Target, a pentatricopeptide repeat-containing protein from Pentapetalae: MDFLMLITAYGKQGDFIKAKRVLSYMNRNGYVPSVGSHTALMEAYGRGGQYNKGKAVFRRMQTSGPEPSALTYQVILKISVEGNKFKEADAVFEDLIKDEKSPLKPDQNMFHMMIYMHRKAGNYEKARKFFLLNG

Starting nanobody, numbered sequentially along the chain: QVQLQESGGGLVQAGGSLRLSCAASGRTDSINVMAWFRQTPGKEREFVAAIGTSNGDALYADSVKGRLTISRGNAKNTVSLQMNVLKPDDTAVYYCAAFVTDGGINSYYWGQGTQVTVSS

Co-folded model of the target and the binder:
């Protein structure tokens, strides 16, 4: 029932215009947008067919904050897989694994998405490798 | 803590008007935004309008734009919702909300709600 819930609802509908409008209003009125608000905007862009803009939000979070959460990584990975951006999905997952300073580790849902994606693309050996790493 | 008191609800015929008011009390000096939401039975609360308490910057839901007007009241931390050309679809419980950001922490406060019923 708050602004985060409003942005989240627009995000699930893919209505990035309305999501961005609410986020801008929050910012103008001294309301500090959360990791969740930025993540919801990312989801709005991805569902609205604007993958590159969604990725730009993610990159800005990585460089200027707020720091991406586990949910943020799940969303960028999900919209990458749904958008058939297989190379980008691999890159996101590799960034998560290789960032030893981050406390975030791939969770079971992220491994399942990678397995699904590589099976869909016909990369059965790579899918098998992700299955074994999830052990 | 912030307490919110709504008033002005009631029964009105389609095409009619109502003015809702909300007054905030308690620790009101840090309220950034005051807003109206509404809820019909069986549905989630729906955003209606918001206004910045210091700058008067208003945001409206598309469904009410042009018919409903949020404004700051004469008293500090009071807002009103002027509701014109009312439709049966506007029937709902209308909730006042206050949004506070203090030290980077967002807090939300809600009133008890006031019933608006628009008959056809």
């Amino acid at each position: 029932m708050d602004f985060l819930m409003l942005i989240t609802a627009y995000g699930k509908q893919g209505d990035f215009i309305k999501a961005k409008r609410v986020l801008s209003y929050m910012n103008r009125n001294g309301y500090v947008p959360s990791v969740g608000s930025h993540t919801a905007l990312m989801e709005a862009y991805g569902r609205g067919g604007q993958y590159n803009k969604g990725k730009a939000v993610f990159r800005r979070m990585q460089t200027s904050g707020p720091e991406p959460s586990a949910l943020t990584y799940q969303v960028i990975l999900k919209i990458s897989v749904e958008g058939n951006k297989f190379k980008e999905a691999d890159a996101v997952f590799e960034d998560l694994i290789k960032d030893e300073k981050s406390p975030l580790k791939p969770d079971q849902n992220m491994f399942h998405m990678m397995i699904y994606m590589h099976r869909k693309a016909g990369n059965y050996e790579k899918a098998r490798k992700f299955f074994l790493l999830n052990g | 803590q912030v307490q919110l008191q709504e008033s002005g609800g009631g029964l009105v015929q389609a095409g009619g008007s109502l003015r809702l008011s909300c007054a905030a009390s308690g620790r009101t000096d840090s309220i950034n935004v005051m807003a109206w939401f509404r809820q019909t039975p069986g549905k989630e609360r729906e955003f209606v309008a918001a206004i910045g308490t210091s700058n008067g910057d208003a945001l409206y839901a598309d469904s009410v734009k042009g018919r409903l007007t949020i404004s700051r009241g004469n008293a500090k931390n009071t807002v009103s919702l002027q509701m014109n050309v009312l439709k049966p679809d506007d029937t709902a419980v209308y909730y006042c909300a206050a949004f506070v950001t203090d030290g980077g922490i967002n807090s939300y406060y809600w009133g008890q709600g006031t019933q608006v019923t628009v008959s056809s």

All structures and effects on binding here are a model's predictions, and none has been measured.

## Variant 1

Should I51L, L59R, G104E and Y108F be adopted together, the target is predicted to be held far more weakly. The variant has no reliable modelled pose. In the starting binder, the I51 backbone hydrogen-bonds to target Y25, L59 rests on target R21 and Y25, G104 grazes target V32, and Y108 meets target D2. Arginine at 59 could repel target R21, but no edit is isolated.

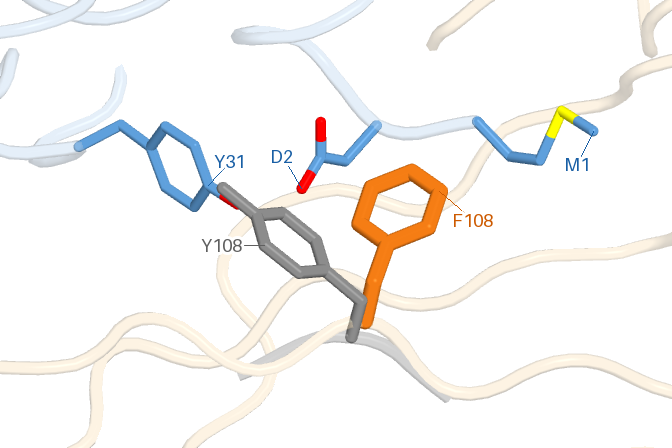
Y108F overlaid on the earlier pose near target M1, D2 and Y31, with the old side chain gray, the new one orange and target residues blue. These views use one predicted model apiece and draw its polar contacts as dashes; the text counts only contacts that most of the models share.

## Variant 2

The variant with V33L, S54A, V100G and Y108L has been compared with the working design. Its predicted binding is far worse, with no dependable placement. Binder V33, in CDR1, lies against target F3, Y25 and N29, whereas S54 and V100 hardly engage. Leucine might fit poorly there, though any of the edits could be responsible.

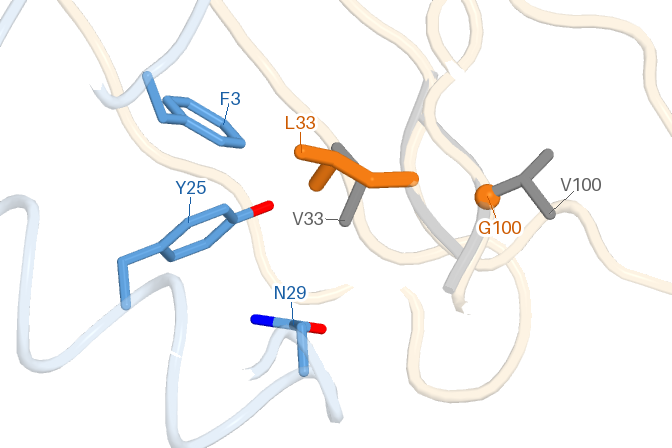
V33L and V100G overlaid on the earlier pose, with target F3, Y25 and N29.

## Variant 3

After Y108F alone, the binder is expected to lose affinity. This CDR3 tyrosine lies against target D2, and removing its hydroxyl leaves the pose uncertain. No hydrogen bond is seen from the tyrosine, so the contacts do not explain the loss.

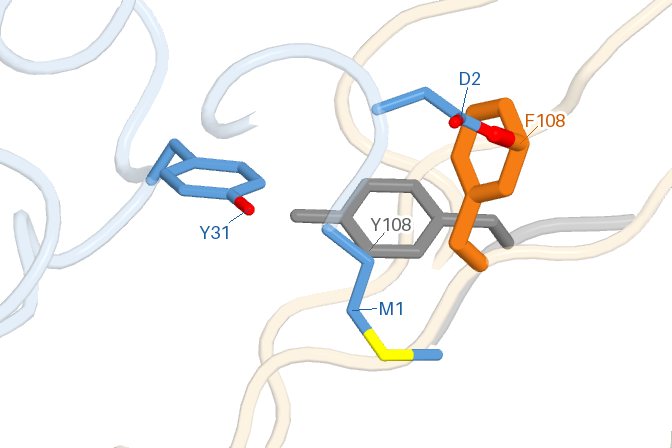
Y108F with target M1, D2 and Y31.

## Variant 4

All told, the A58K variant is predicted to bind the target no differently. Both side chains at this CDR2 position only brush target Y25, so the added charge apparently finds no partner. Binder N106 loses its hydrogen bond to the target V32 backbone, without evident cost. The edit is not kept.

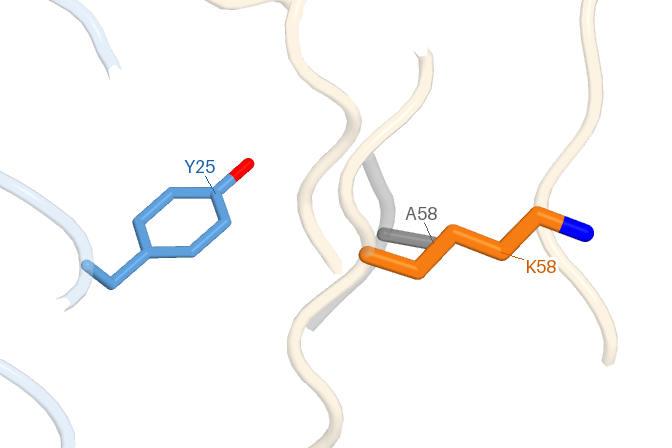
A58K beside target Y25.

## Variant 5

Summary for A58P: a predicted improvement. Proline also just skims target Y25, but contacts shift elsewhere. Binder D57 gains a hydrogen bond to target N29, and binder T101 trades packing on target Y31 for a hydrogen bond to the target G30 backbone. Proline restricts the backbone and may steady neighboring D57. A58P enters the working design.

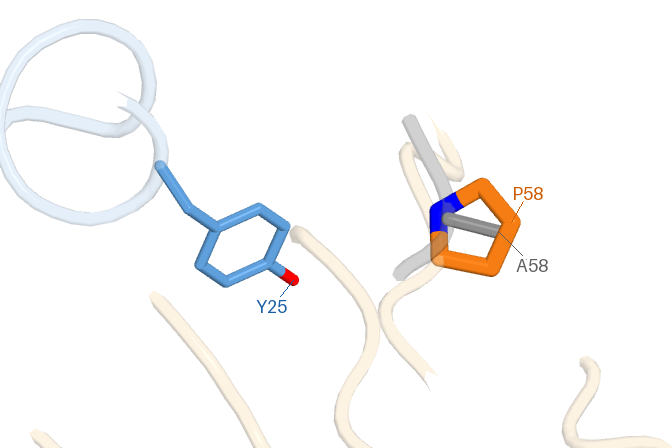
A58P beside target Y25.

## Variant 6

With V33I in place, the binder is predicted to outperform the working design. Isoleucine touches the same target residues, F3, Y25 and N29. It keeps valine's branching near the backbone and adds one carbon, which plausibly fills this largely aromatic patch more snugly. V33I is carried forward.

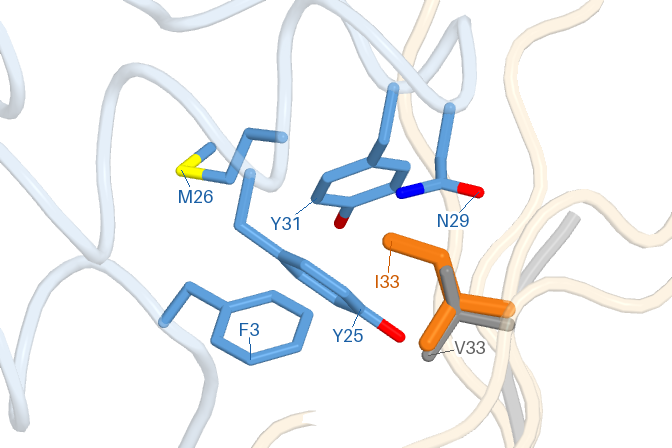
V33I among target F3, Y25, M26, N29 and Y31.

## Variant 7

Should D102Y be adopted, the target is expected to be held about as tightly. Neither residue at this CDR3 position makes lasting contact, which probably explains the tolerance. The salt bridge from binder D62 to target R21 disappears with little apparent effect. The working design stands.

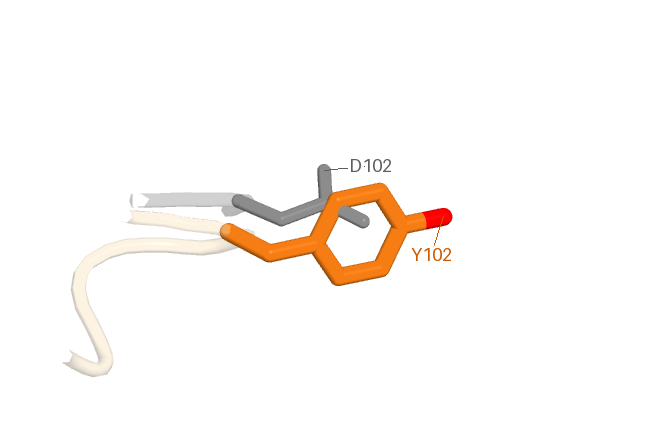
D102Y, with no target residue close enough to draw.

## Variant 8

The Y108S variant has been weighed against the working design. Its predicted binding is equivalent. Tyrosine here lies against target M1 and D2, while serine only grazes M1, and binder I33 picks up target Y31. The ring appears dispensable in this background, which leaves the Y108F result puzzling. The edit is set aside.

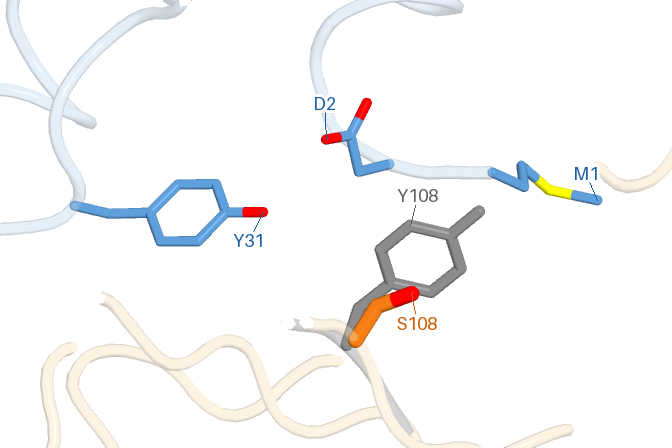
Y108S with target M1, D2 and Y31.

## Variant 9

After A50V, G52V, V100L and Y108I, the binder shows a large predicted loss in affinity, and its position cannot be modelled with confidence. In the working design, CDR2 residue A50 sits against target Y25 and the G52 backbone hydrogen-bonds to it. Two valines could crowd that tyrosine, but the CDR3 edits cannot be excluded.

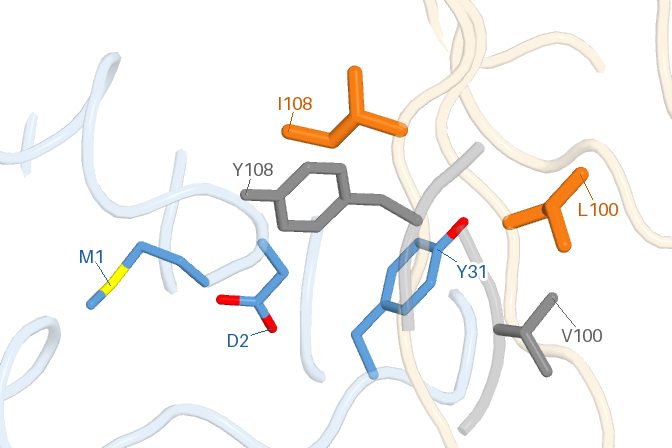
Y108I and V100L with target M1, D2 and Y31.

## Variant 10

All told, the D57N variant is predicted to bind more weakly. The CDR2 aspartate forms a salt bridge with target R28, hydrogen-bonds to target N29 and lies against target Y25. Asparagine retains only the backbone hydrogen bond to Y25. Binder T101 also loses a hydrogen bond it now makes to the target V32 backbone. New bonds from binder N55 to target N29 and binder W110 to the target M1 backbone do not compensate. Since the two side chains are similar in shape, the negative charge probably matters.

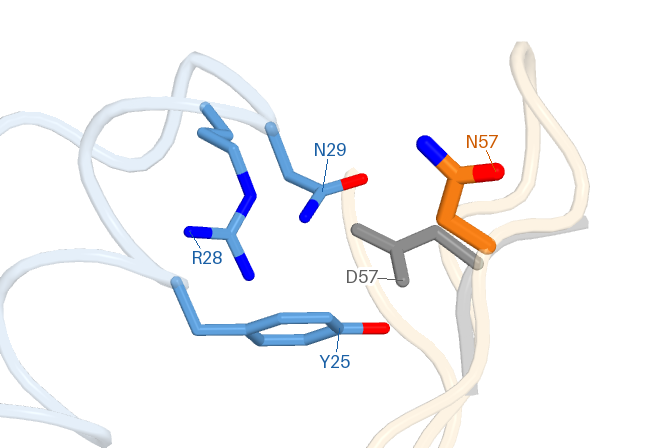
D57N with target Y25, R28 and N29.

## Variant 11

Summary for L59Y: a large predicted setback. Leucine in CDR2 nestles against helical target residues R21 and Y25, while the tyrosine variant yields no trustworthy pose. A longer, rigid ring may not fit against this helix.

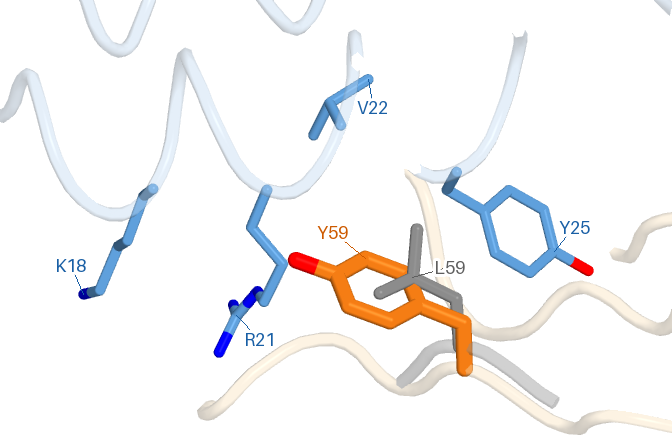
L59Y overlaid on the earlier pose, with target K18, R21, V22 and Y25.

## Variant 12

With M34V, P58T, G103R and Y108A in place, the binder is predicted to roughly match the working design. Binder positions 34 and 103 stay clear of the target, and 58 still skims target Y25. Alanine at 108 only brushes target M1, which framework F37 no longer meets. Losing the proline has no visible cost here, though other edits might offset it. None is kept.

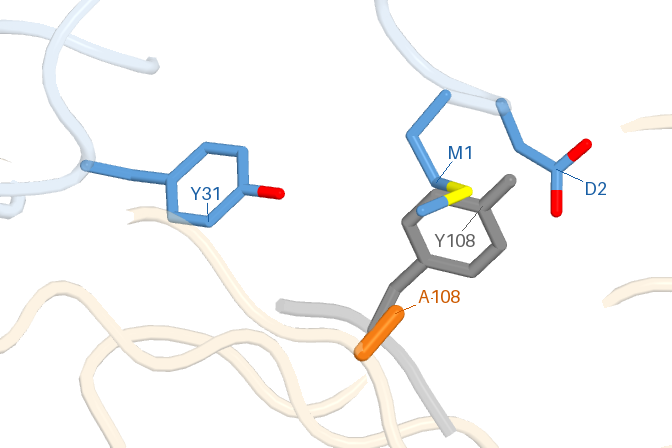
Y108A with target M1, D2 and Y31.

## Variant 13

Should G52R be adopted, the target is expected to be held far more weakly. No convincing pose emerges. Glycine brings the binder backbone within hydrogen-bonding reach of target Y25. Arginine likely lacks room there, and it would also put a positive charge near target R28.

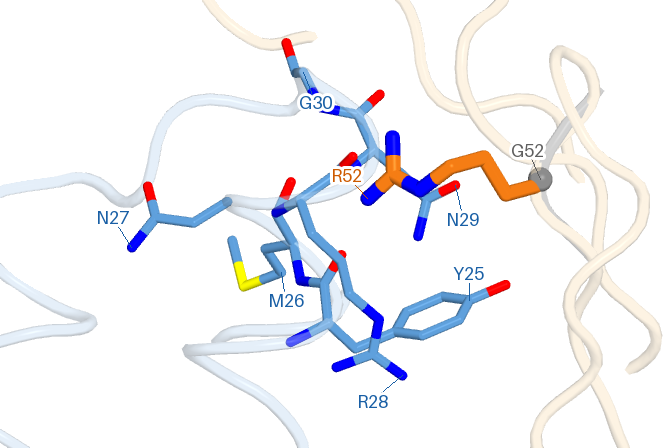
G52R overlaid on the earlier pose, with target Y25, M26, N27, R28, N29 and G30.

## Variant 14

The variant with I51L, D102Y, N106S and Y108S has been compared with the working design. Its predicted binding is better. Binder L51 keeps the backbone hydrogen bond to target Y25. Binder S106, like asparagine, lies against target Y31 and hydrogen-bonds to the target V32 backbone. Y102 and S108 make no lasting contact. Binder F37 shifts from target M1 to D2, and binder D62 loses its bridge to target R21.

These contacts do not explain the gain. D102Y and Y108S were each neutral alone, so it may come from I51L, N106S or the combination. All four edits are carried forward.

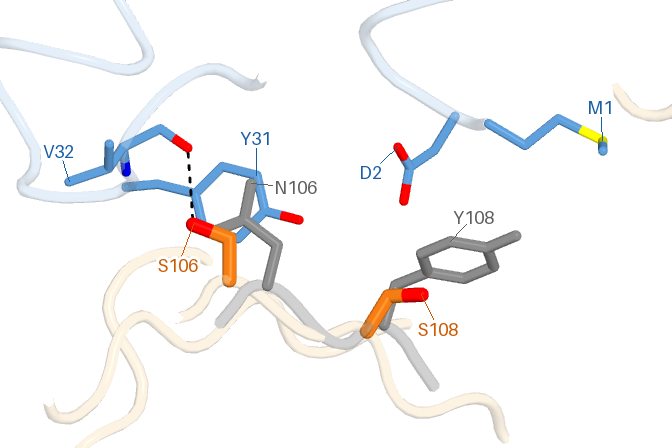
N106S and Y108S with target M1, D2, Y31 and V32.

## Variant 15

After N32S, A50G, F99L and S108K, the binder is expected to lose much of its affinity, and its placement is unresolved. Three contacting side chains shrink at once. Binder N32 hydrogen-bonds to the target N29 backbone and touches target G30 and Y31, A50 meets target Y25, and F99 covers target D2, F3 and Y31. Lost packing is a plausible cause, but it cannot be assigned to one edit.

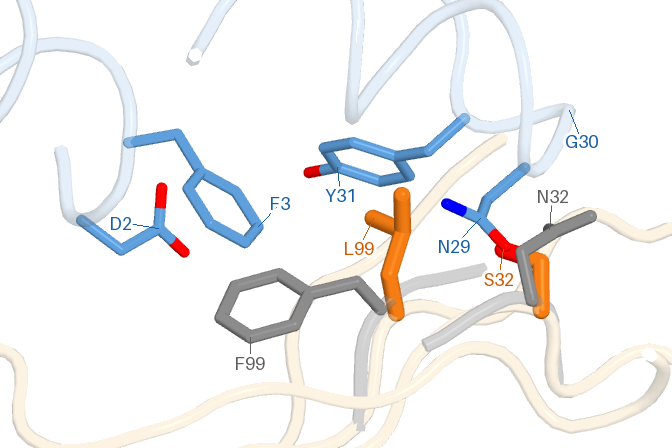
F99L and N32S overlaid on the earlier pose, with target D2, F3, N29, G30 and Y31.

## Variant 16

All told, the T101V variant is predicted to bind less strongly. This CDR3 threonine rests on target V32 and hydrogen-bonds to its backbone. Valine, similar in size but without a hydroxyl, touches target Y31 instead, and binder N32 loses its packing on target G30 and Y31. The hydroxyl seems to anchor CDR3 to this target loop.

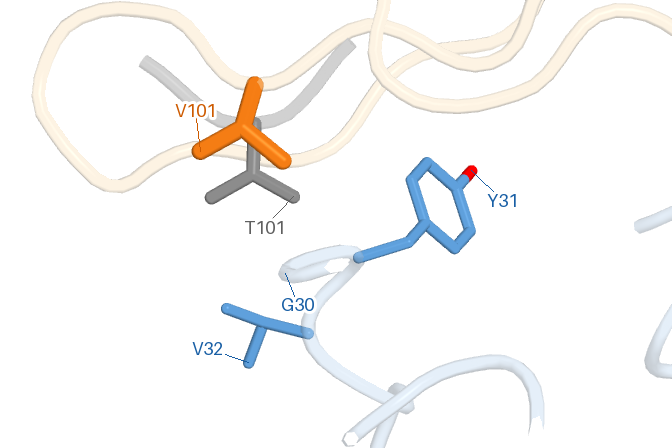
T101V with target G30, Y31 and V32.

## Variant 17

Summary for S106Y: a predicted setback. Tyrosine lies against target Y31 and V32 but gives up serine's hydrogen bond to the V32 backbone. Serine and asparagine can both make that bond, whereas tyrosine's hydroxyl probably reaches too far.

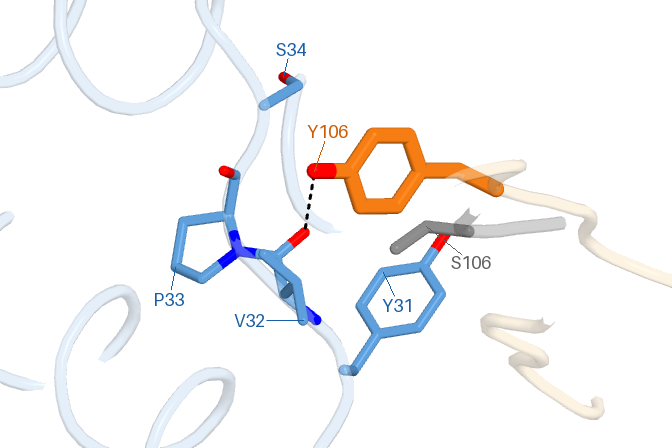
S106Y with target Y31, V32, P33 and S34.

## Final design

Variant 14 is the best overall, carrying V33I, I51L, A58P, D102Y, N106S and Y108S. It is predicted to bind far better than the starting design, with moderate confidence in the modelled interface.

Final sequence: QVQLQESGGGLVQAGGSLRLSCAASGRTDSINIMAWFRQTPGKEREFVAALGTSNGDPLYADSVKGRLTISRGNAKNTVSLQMNVLKPDDTAVYYCAAFVTYGGISSSYWGQGTQVTVSS

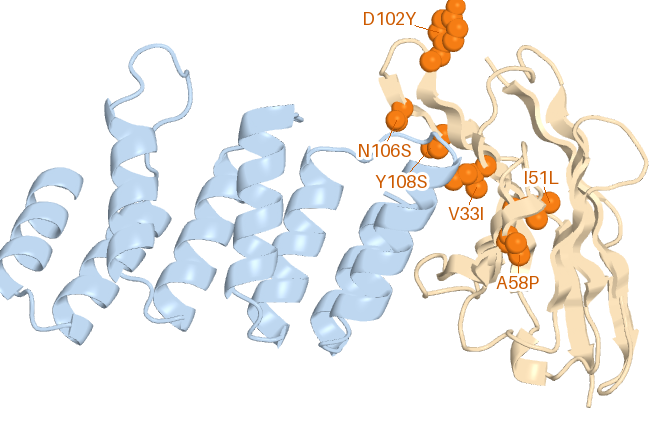
The final complex, with the target pale blue, the binder pale orange and the side chains that differ from the start as orange spheres.

## What the predictions favor

Around target Y25, the predictions favor a compact CDR2: alanine at binder position 50, glycine at 52 and leucine at 59, with the backbones of 51, 52 and 57 hydrogen-bonding to that tyrosine. Aspartate at 57 pairs with target R28, and proline at 58 helps as a single edit. Isoleucine is preferred to valine at 33, against target F3, Y25, N29 and Y31.

The target loop from G30 to V32 appears to want short polar side chains, with threonine at binder 101 and serine or asparagine at 106 bonding to its backbone. Binder N32 and F99 also cover this region, while framework F37, F47 and D62 meet target D2, L6 and K18, though none of these is tested alone. Position 102 tolerates tyrosine, and 108 tolerates a small residue.

The predictions argue against arginine at 52, tyrosine at 59 or 106, phenylalanine at 108, and removing either the charge at 57 or the hydroxyl at 101.